The target is an anti-sigma B factor antagonist from an unclassified Streptomyces.

Target sequence: MTATPHPHQHQHSPSDERHAAVVTRTDDGDTVTIVVGGRLEWDDAALTVQLSDVDRVTIVDLRELTWADSALLNALLHAQRQLRRTDGHLILRGPLQPVVRRLFDLTGTASYFTFAEAGEDD

Starting nanobody, numbered sequentially along the chain: QVQLVESGGGLVQAGGSLRLSCAASRSISNIDSMGWYRQAPGKQRELVADIVNDRFLLYADSVKGRFTIARDNAKNTAYLQMNSLKPEDTAVYYCNAGRVNSPGEQLWGQGTQVTVSS

All structures here are computed rather than measured, and every verdict on binding rests on a predicted interface.

## Candidate 1

Does the nanobody gain or lose affinity with Arg55His and Tyr59Ile in CDR2? It is predicted to lose affinity relative to the parent, meaning the best design so far. Arg55 hydrogen-bonds to the target's Tyr112 and Thr107 backbone, while Tyr59 only grazes target His78. The candidate has no reliable pose. Histidine may lack arginine's reach, though the two changes cannot be separated, and neither is kept.

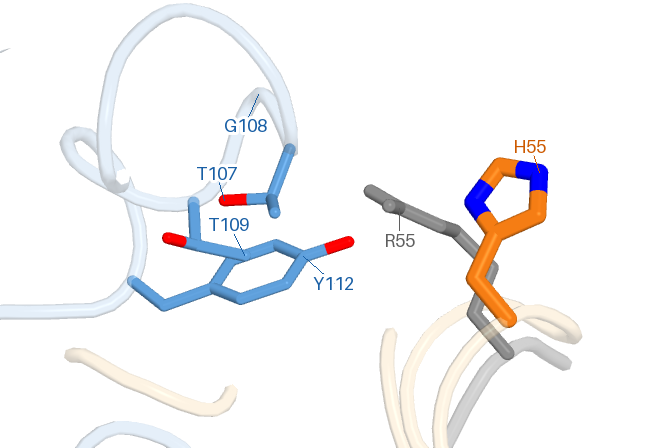
Arg55His beside target Thr107, Thr109 and Tyr112, with the old side chain gray, the new one orange and target residues blue. Here and below, any dashes link polar atoms that lie close in one sampled model; some don't hold up in repeat predictions, and the text doesn't count them.

## Candidate 2

Is a colleague right to think that Phe56Met binds more poorly than the parent? Yes, according to the prediction. In CDR2, Phe56 rests against the target's Leu77, Thr109 and Tyr112, whereas the methionine version finds no dependable placement. A flexible chain probably covers this patch less well than a flat ring, and Phe56 stays.

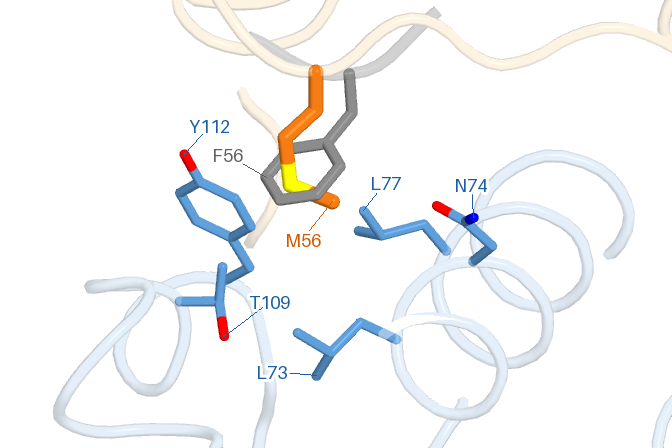
Phe56Met with target Leu77, Thr109 and Tyr112.

## Candidate 3

Does Pro103Ser in CDR3 do anything to binding? Yes, it is predicted to weaken it. Pro103 lies against His89 on a target strand, and with serine the pose becomes uncertain. Losing a nonpolar contact may be the cause, and the parent stands.

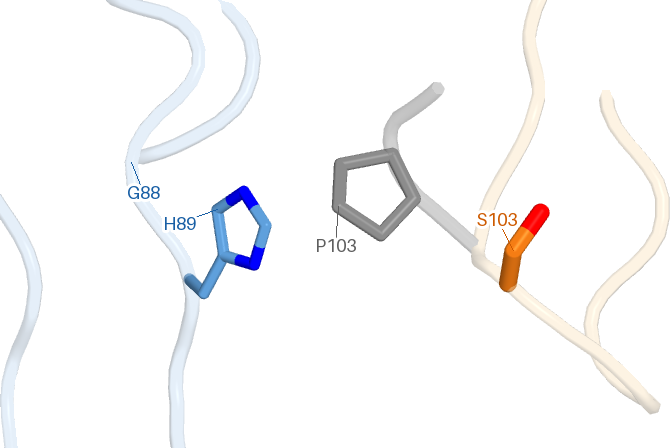
Pro103Ser, laid onto the parent's pose, near target Gly88 and His89.

## Candidate 4

Does Val100His in CDR3 strengthen or weaken the complex? It weakens the modelled complex. Val100 sits against the target's Tyr112, but histidine yields no trustworthy pose. A larger, more polar side chain may fit poorly beside that ring, and the change is dropped.

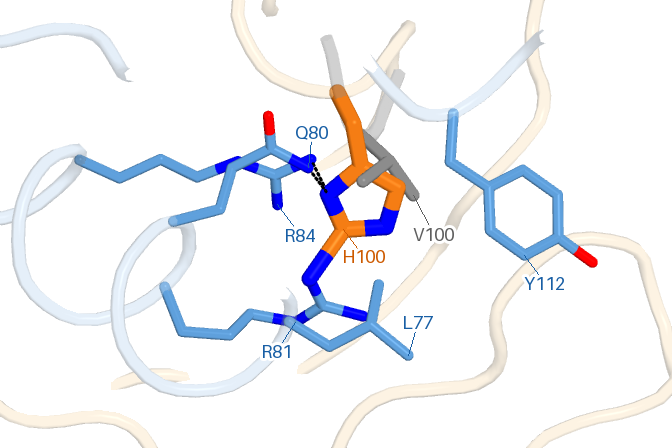
Val100His among target Leu77, Gln80, Arg81, Arg84 and Tyr112.

## Candidate 5

What is the best estimate for Gly98Asn in CDR3: stronger, weaker or preserved binding? Weaker, by prediction. Gly98 only brushes the target's Arg84, so lost contacts hardly explain why the candidate has no settled pose. The loop may need glycine's small size or backbone freedom, and Gly98 remains.

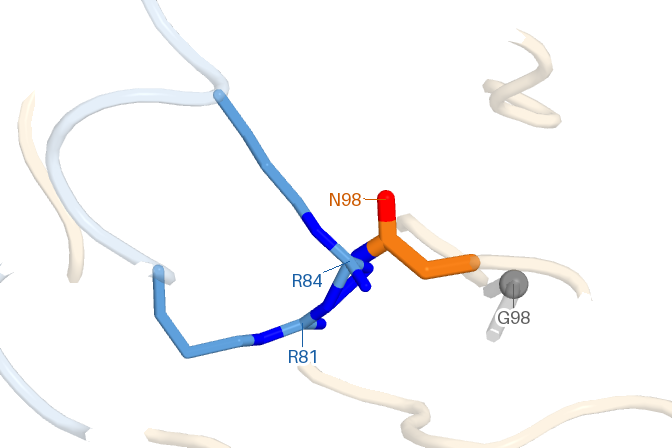
Gly98Asn, laid onto the parent's pose, near target Arg81 and Arg84.

## Candidate 6

With Ser33Ala in CDR1, Val52Ile in CDR2 and Ser102Asp in CDR3, does the binder hold on as well as before? Yes, and it is predicted to hold better, so this becomes the parent. Ser33 hydrogen-bonds to the target's Arg81 and Arg84, whereas Ala33 simply packs against Arg81. Val52 touches target Tyr112, while the larger Ile52 meets Leu77, His78 and Arg81 along a target helix. Ser102 has no lasting contact, and Asp102 only skims target Arg84.

The pose also shifts. The binder's Tyr37 moves its hydrogen bond from the target's Arg81 backbone to Arg85, and the binder's Leu57 gains a backbone hydrogen bond to target Asn74. Better nonpolar packing on the helix may help, but no single change can take the credit.

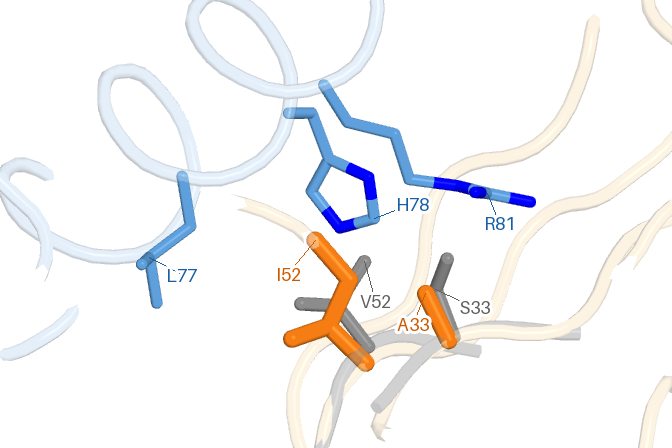
Val52Ile and Ser33Ala by target Leu77, His78 and Arg81, with the old binder laid onto the new pose.

## Candidate 7

Is affinity gained or lost with Ala33Tyr, Leu57Ser and Gly98Lys, one in each CDR? A great deal is predicted to be lost. In the parent, Ala33 packs against the target's Arg81, Gly98 grazes it, and Leu57's backbone bonds to target Asn74. The candidate has no reliable pose. Tyrosine and lysine may crowd Arg81, and lysine could also repel it, but the blame cannot be divided and all three are discarded.

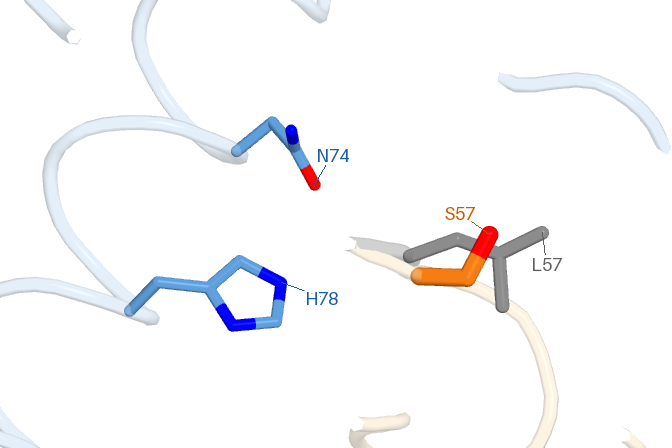
Leu57Ser, laid onto the parent's pose, near target Asn74 and His78.

## Candidate 8

Is a colleague right to think that Pro103Ala binds more poorly than the parent? No, predicted binding is comparable, and the parent is retained. Pro103 now leans on the target's Arg84, which alanine scarcely reaches. The proline ring therefore seems dispensable in this pose. Serine's earlier cost may reflect its polarity or its different parent.

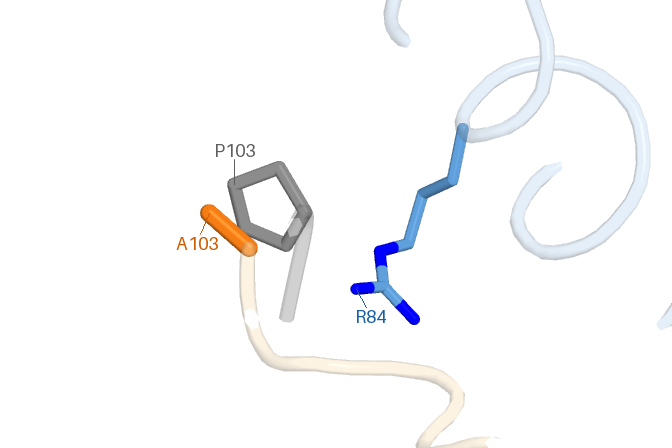
Pro103Ala beside target Arg84.

## Candidate 9

Do Asn53Asp in CDR2 and Val100Pro in CDR3 do anything to binding? Yes, they are predicted to strengthen it, and both pass into the new parent. Asp53 keeps asparagine's hydrogen bond to the target's Tyr112 and also packs against it. Val100 touches target Gln80 and Tyr112, while Pro100 keeps the Tyr112 contact and makes a backbone hydrogen bond to Gln80. Compact like valine, proline may also steady the loop.

The pose shifts again, returning the binder's Tyr37 and Leu47 to target Arg81, while its Asp50 and Ile52 leave target His78. This candidate alone cannot show which change matters.

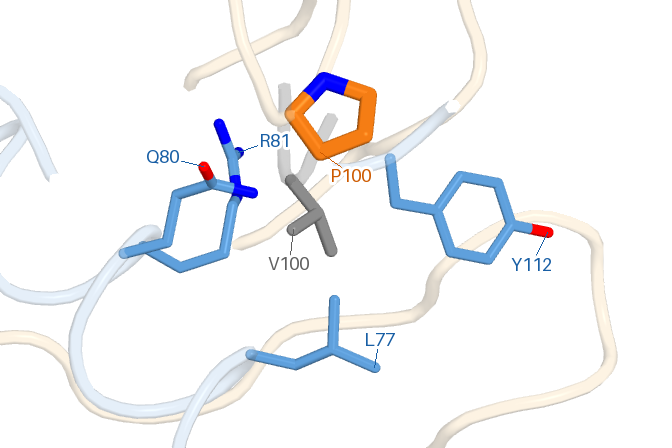
Val100Pro among target Leu77, Gln80, Arg81 and Tyr112.

## Candidate 10

Do Asp50Gln and Leu58His in CDR2 strengthen or weaken the complex? They greatly weaken the modelled complex and are not kept. Asp50 forms a salt bridge with the target's Arg81, and Leu58 packs against target Leu77 and Arg81. The candidate adopts a different pose, with Gln50 just reaching target Thr114, and His58 resting on target Phe115 and hydrogen-bonding to Glu117. Removing both a charge pair and a hydrophobic contact probably releases the binder from the helix.

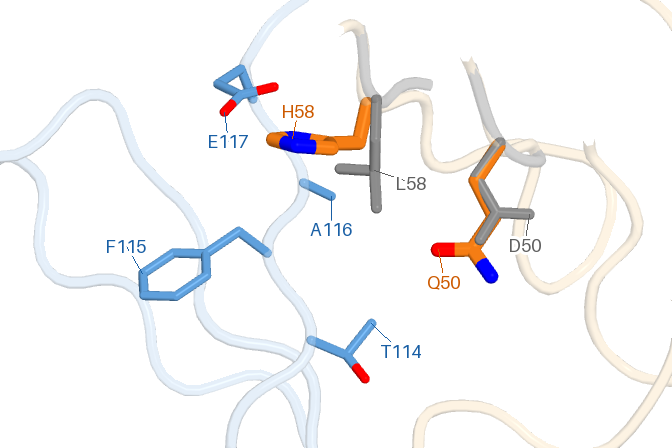
Leu58His and Asp50Gln near target Thr114, Phe115 and Glu117, with the old binder laid onto the new pose.

## Candidate 11

What is the best estimate for Asn96Arg in CDR3: stronger, weaker or preserved binding? Much weaker, by prediction, so Asn96 stays. It hydrogen-bonds to the target's Arg81, whereas arginine gives no credible pose. A long, positive side chain is presumably a poor substitute for a small hydrogen-bond acceptor facing another arginine.

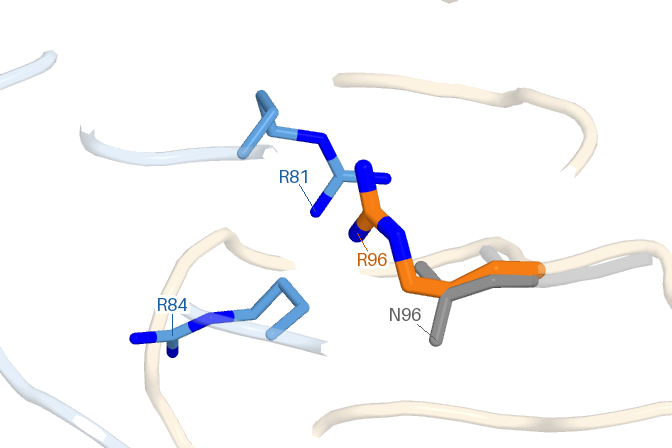
Asn96Arg, laid onto the parent's pose, near target Arg81 and Arg84.

## Candidate 12

With Asn96Ile, does the binder hold on as well as before? No, its predicted hold is far weaker, and the parent stands. Isoleucine's side chain cannot replace the hydrogen bond to the target's Arg81, and again no firm pose emerges. Since an uncharged replacement also fares badly, losing asparagine's small polar group is likely the shared problem.

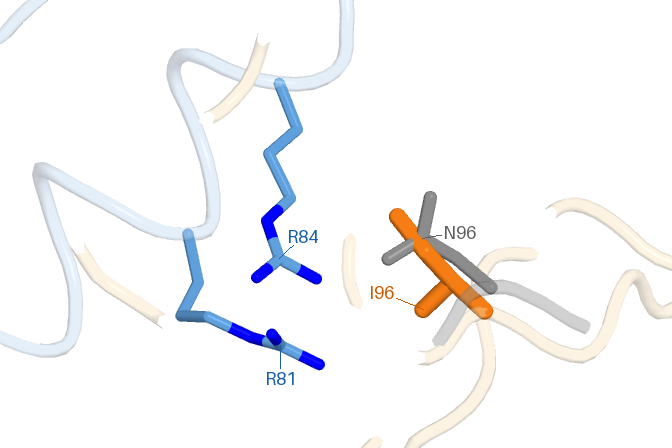
Asn96Ile beside target Arg81 and Arg84.

## Candidate 13

Does the reversal Asp53Asn gain or lose affinity? It is predicted to lose affinity, so Asp53 remains. Asparagine still hydrogen-bonds to the target's Tyr112 but no longer packs against it. This isolates one change from candidate 9 and shows that aspartate helps in this parent, perhaps because a carboxylate accepts the tyrosine's hydrogen bond more strongly.

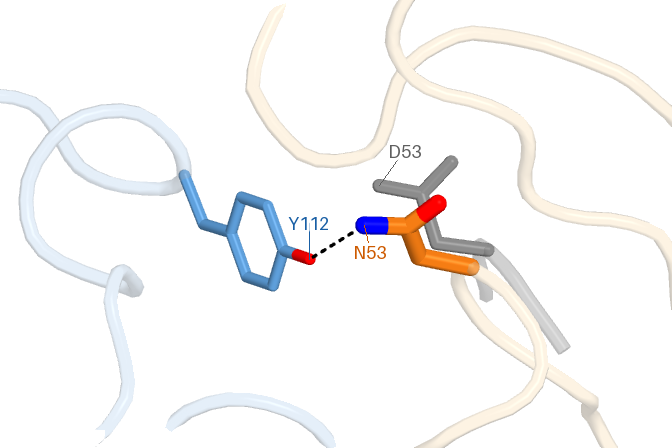
Asp53Asn beside target Tyr112.

## Candidate 14

Is a colleague right to think that Tyr59Trp in CDR2, with Asn101Arg and Pro103Leu in CDR3, binds more poorly than the parent? Yes, far more poorly in the prediction, and none is kept. Tyr59 only grazes the target's His78. Asn101 hydrogen-bonds to the target's Ser111 backbone and packs against Tyr112 and Phe113, while Pro103 touches target Arg84 and His89. With three bulkier residues, the pose is unresolved. Crowding around CDR3 is plausible, but no one change is shown to be responsible.

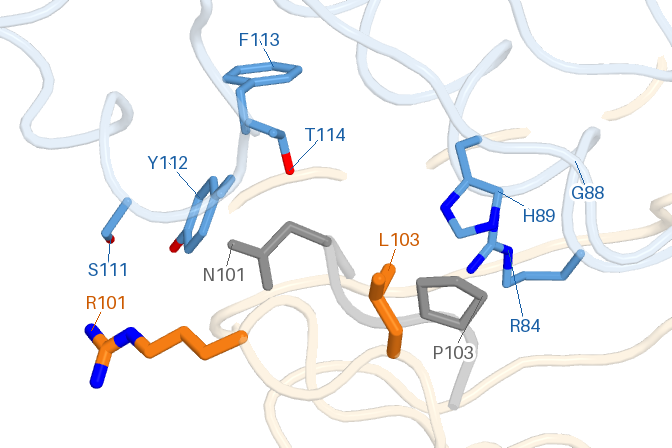
Asn101Arg and Pro103Leu, laid onto the parent's pose, near target Arg84, His89, Ser111, Tyr112 and Phe113.

## Candidate 15

Does Phe56Leu do anything to binding? Yes, it is predicted to weaken it, and Phe56 stays. Of phenylalanine's three target partners, leucine keeps Tyr112 but loses Leu77 and Thr109. The binder's Ile52 also parts from target Leu77, and its Gln106 loses a hydrogen bond to target Arg81. Together with methionine's result, this suggests that the patch needs a broad ring as well as hydrophobicity.

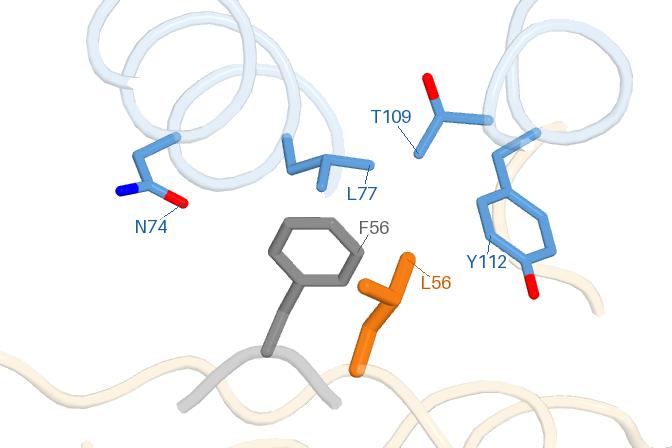
Phe56Leu with target Leu77, Thr109 and Tyr112.

## Candidate 16

Does Arg55Ile strengthen or weaken the complex? It weakens the modelled complex and is dropped. Arg55 hydrogen-bonds to the target's Thr107 backbone, while isoleucine makes no lasting contact. A long hydrogen-bond donor seems to be needed, which would also fit the histidine in candidate 1.

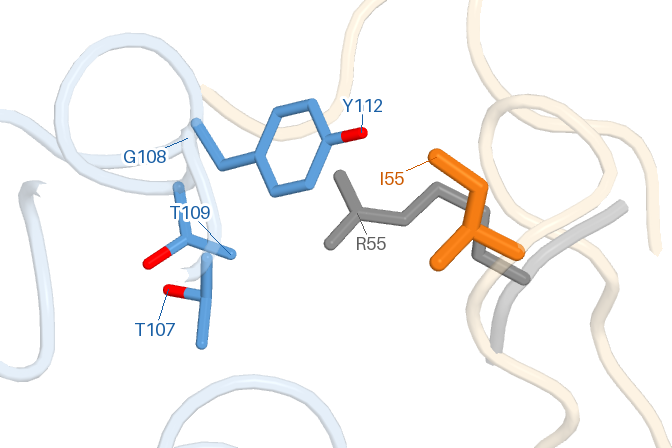
Arg55Ile near target Thr107, Gly108, Thr109 and Tyr112.

## Candidate 17

What is the best estimate for Asp32Glu in CDR1: stronger, weaker or preserved binding? Stronger, by prediction, and the change is kept. Both residues are negatively charged and neither touches the target consistently, so the contacts do not explain the gain.

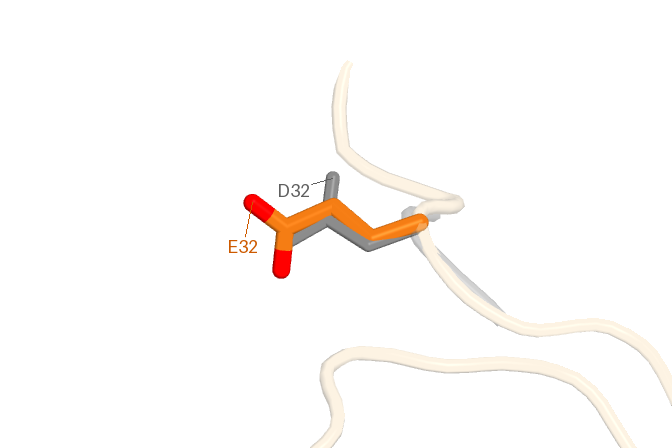
Asp32Glu, with no target residue close enough to be drawn.

## What this target wants

The best design is candidate 17, carrying Asp32Glu, Ser33Ala, Val52Ile, Asn53Asp, Val100Pro and Ser102Asp. It is predicted to bind far better than the starting nanobody, although its modelled interface is only moderately confident.

Final sequence: QVQLVESGGGLVQAGGSLRLSCAASRSISNIEAMGWYRQAPGKQRELVADIIDDRFLLYADSVKGRFTIARDNAKNTAYLQMNSLKPEDTAVYYCNAGRPNDPGEQLWGQGTQVTVSS

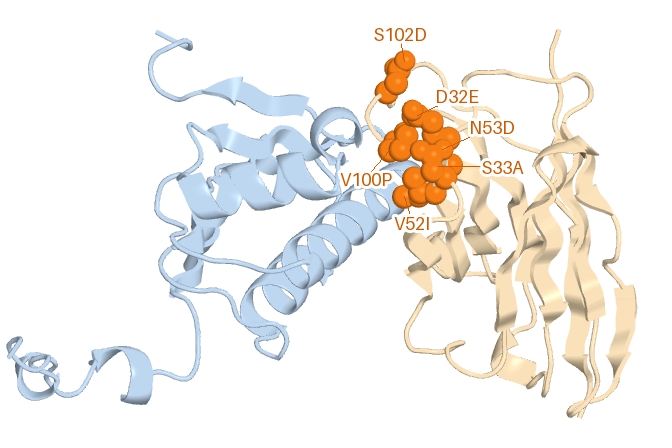
The whole final complex, with the target pale blue, the binder pale orange and side chains that differ from the start as orange spheres.

The predictions favor a binder that surrounds the target's Arg81 and Tyr112 and covers its Leu77. At Arg81, they favor a small hydrogen-bond acceptor, Asn96, alongside the salt bridge from Asp50 and nonpolar packing from Ala33, Ile52 and Leu58. The binder's framework adds Tyr37 and Leu47 on the same helix. Around Tyr112, they favor aromatic Phe56, acidic Asp53 and compact Pro100 and Asn101, with the long Arg55 reaching the target's Thr107 backbone. Support for binder positions 33, 50, 52, 58, 100 and 101 is less direct, since the residues now there were only introduced or replaced alongside other changes.

The predictions disfavor giving up the binder's ring at 56 or its hydrogen bonds at 55 and 96, replacing Gly98, or putting histidine at 100. They also warn against combinations that add bulk or positive charge near the target's Arg81 and Arg84.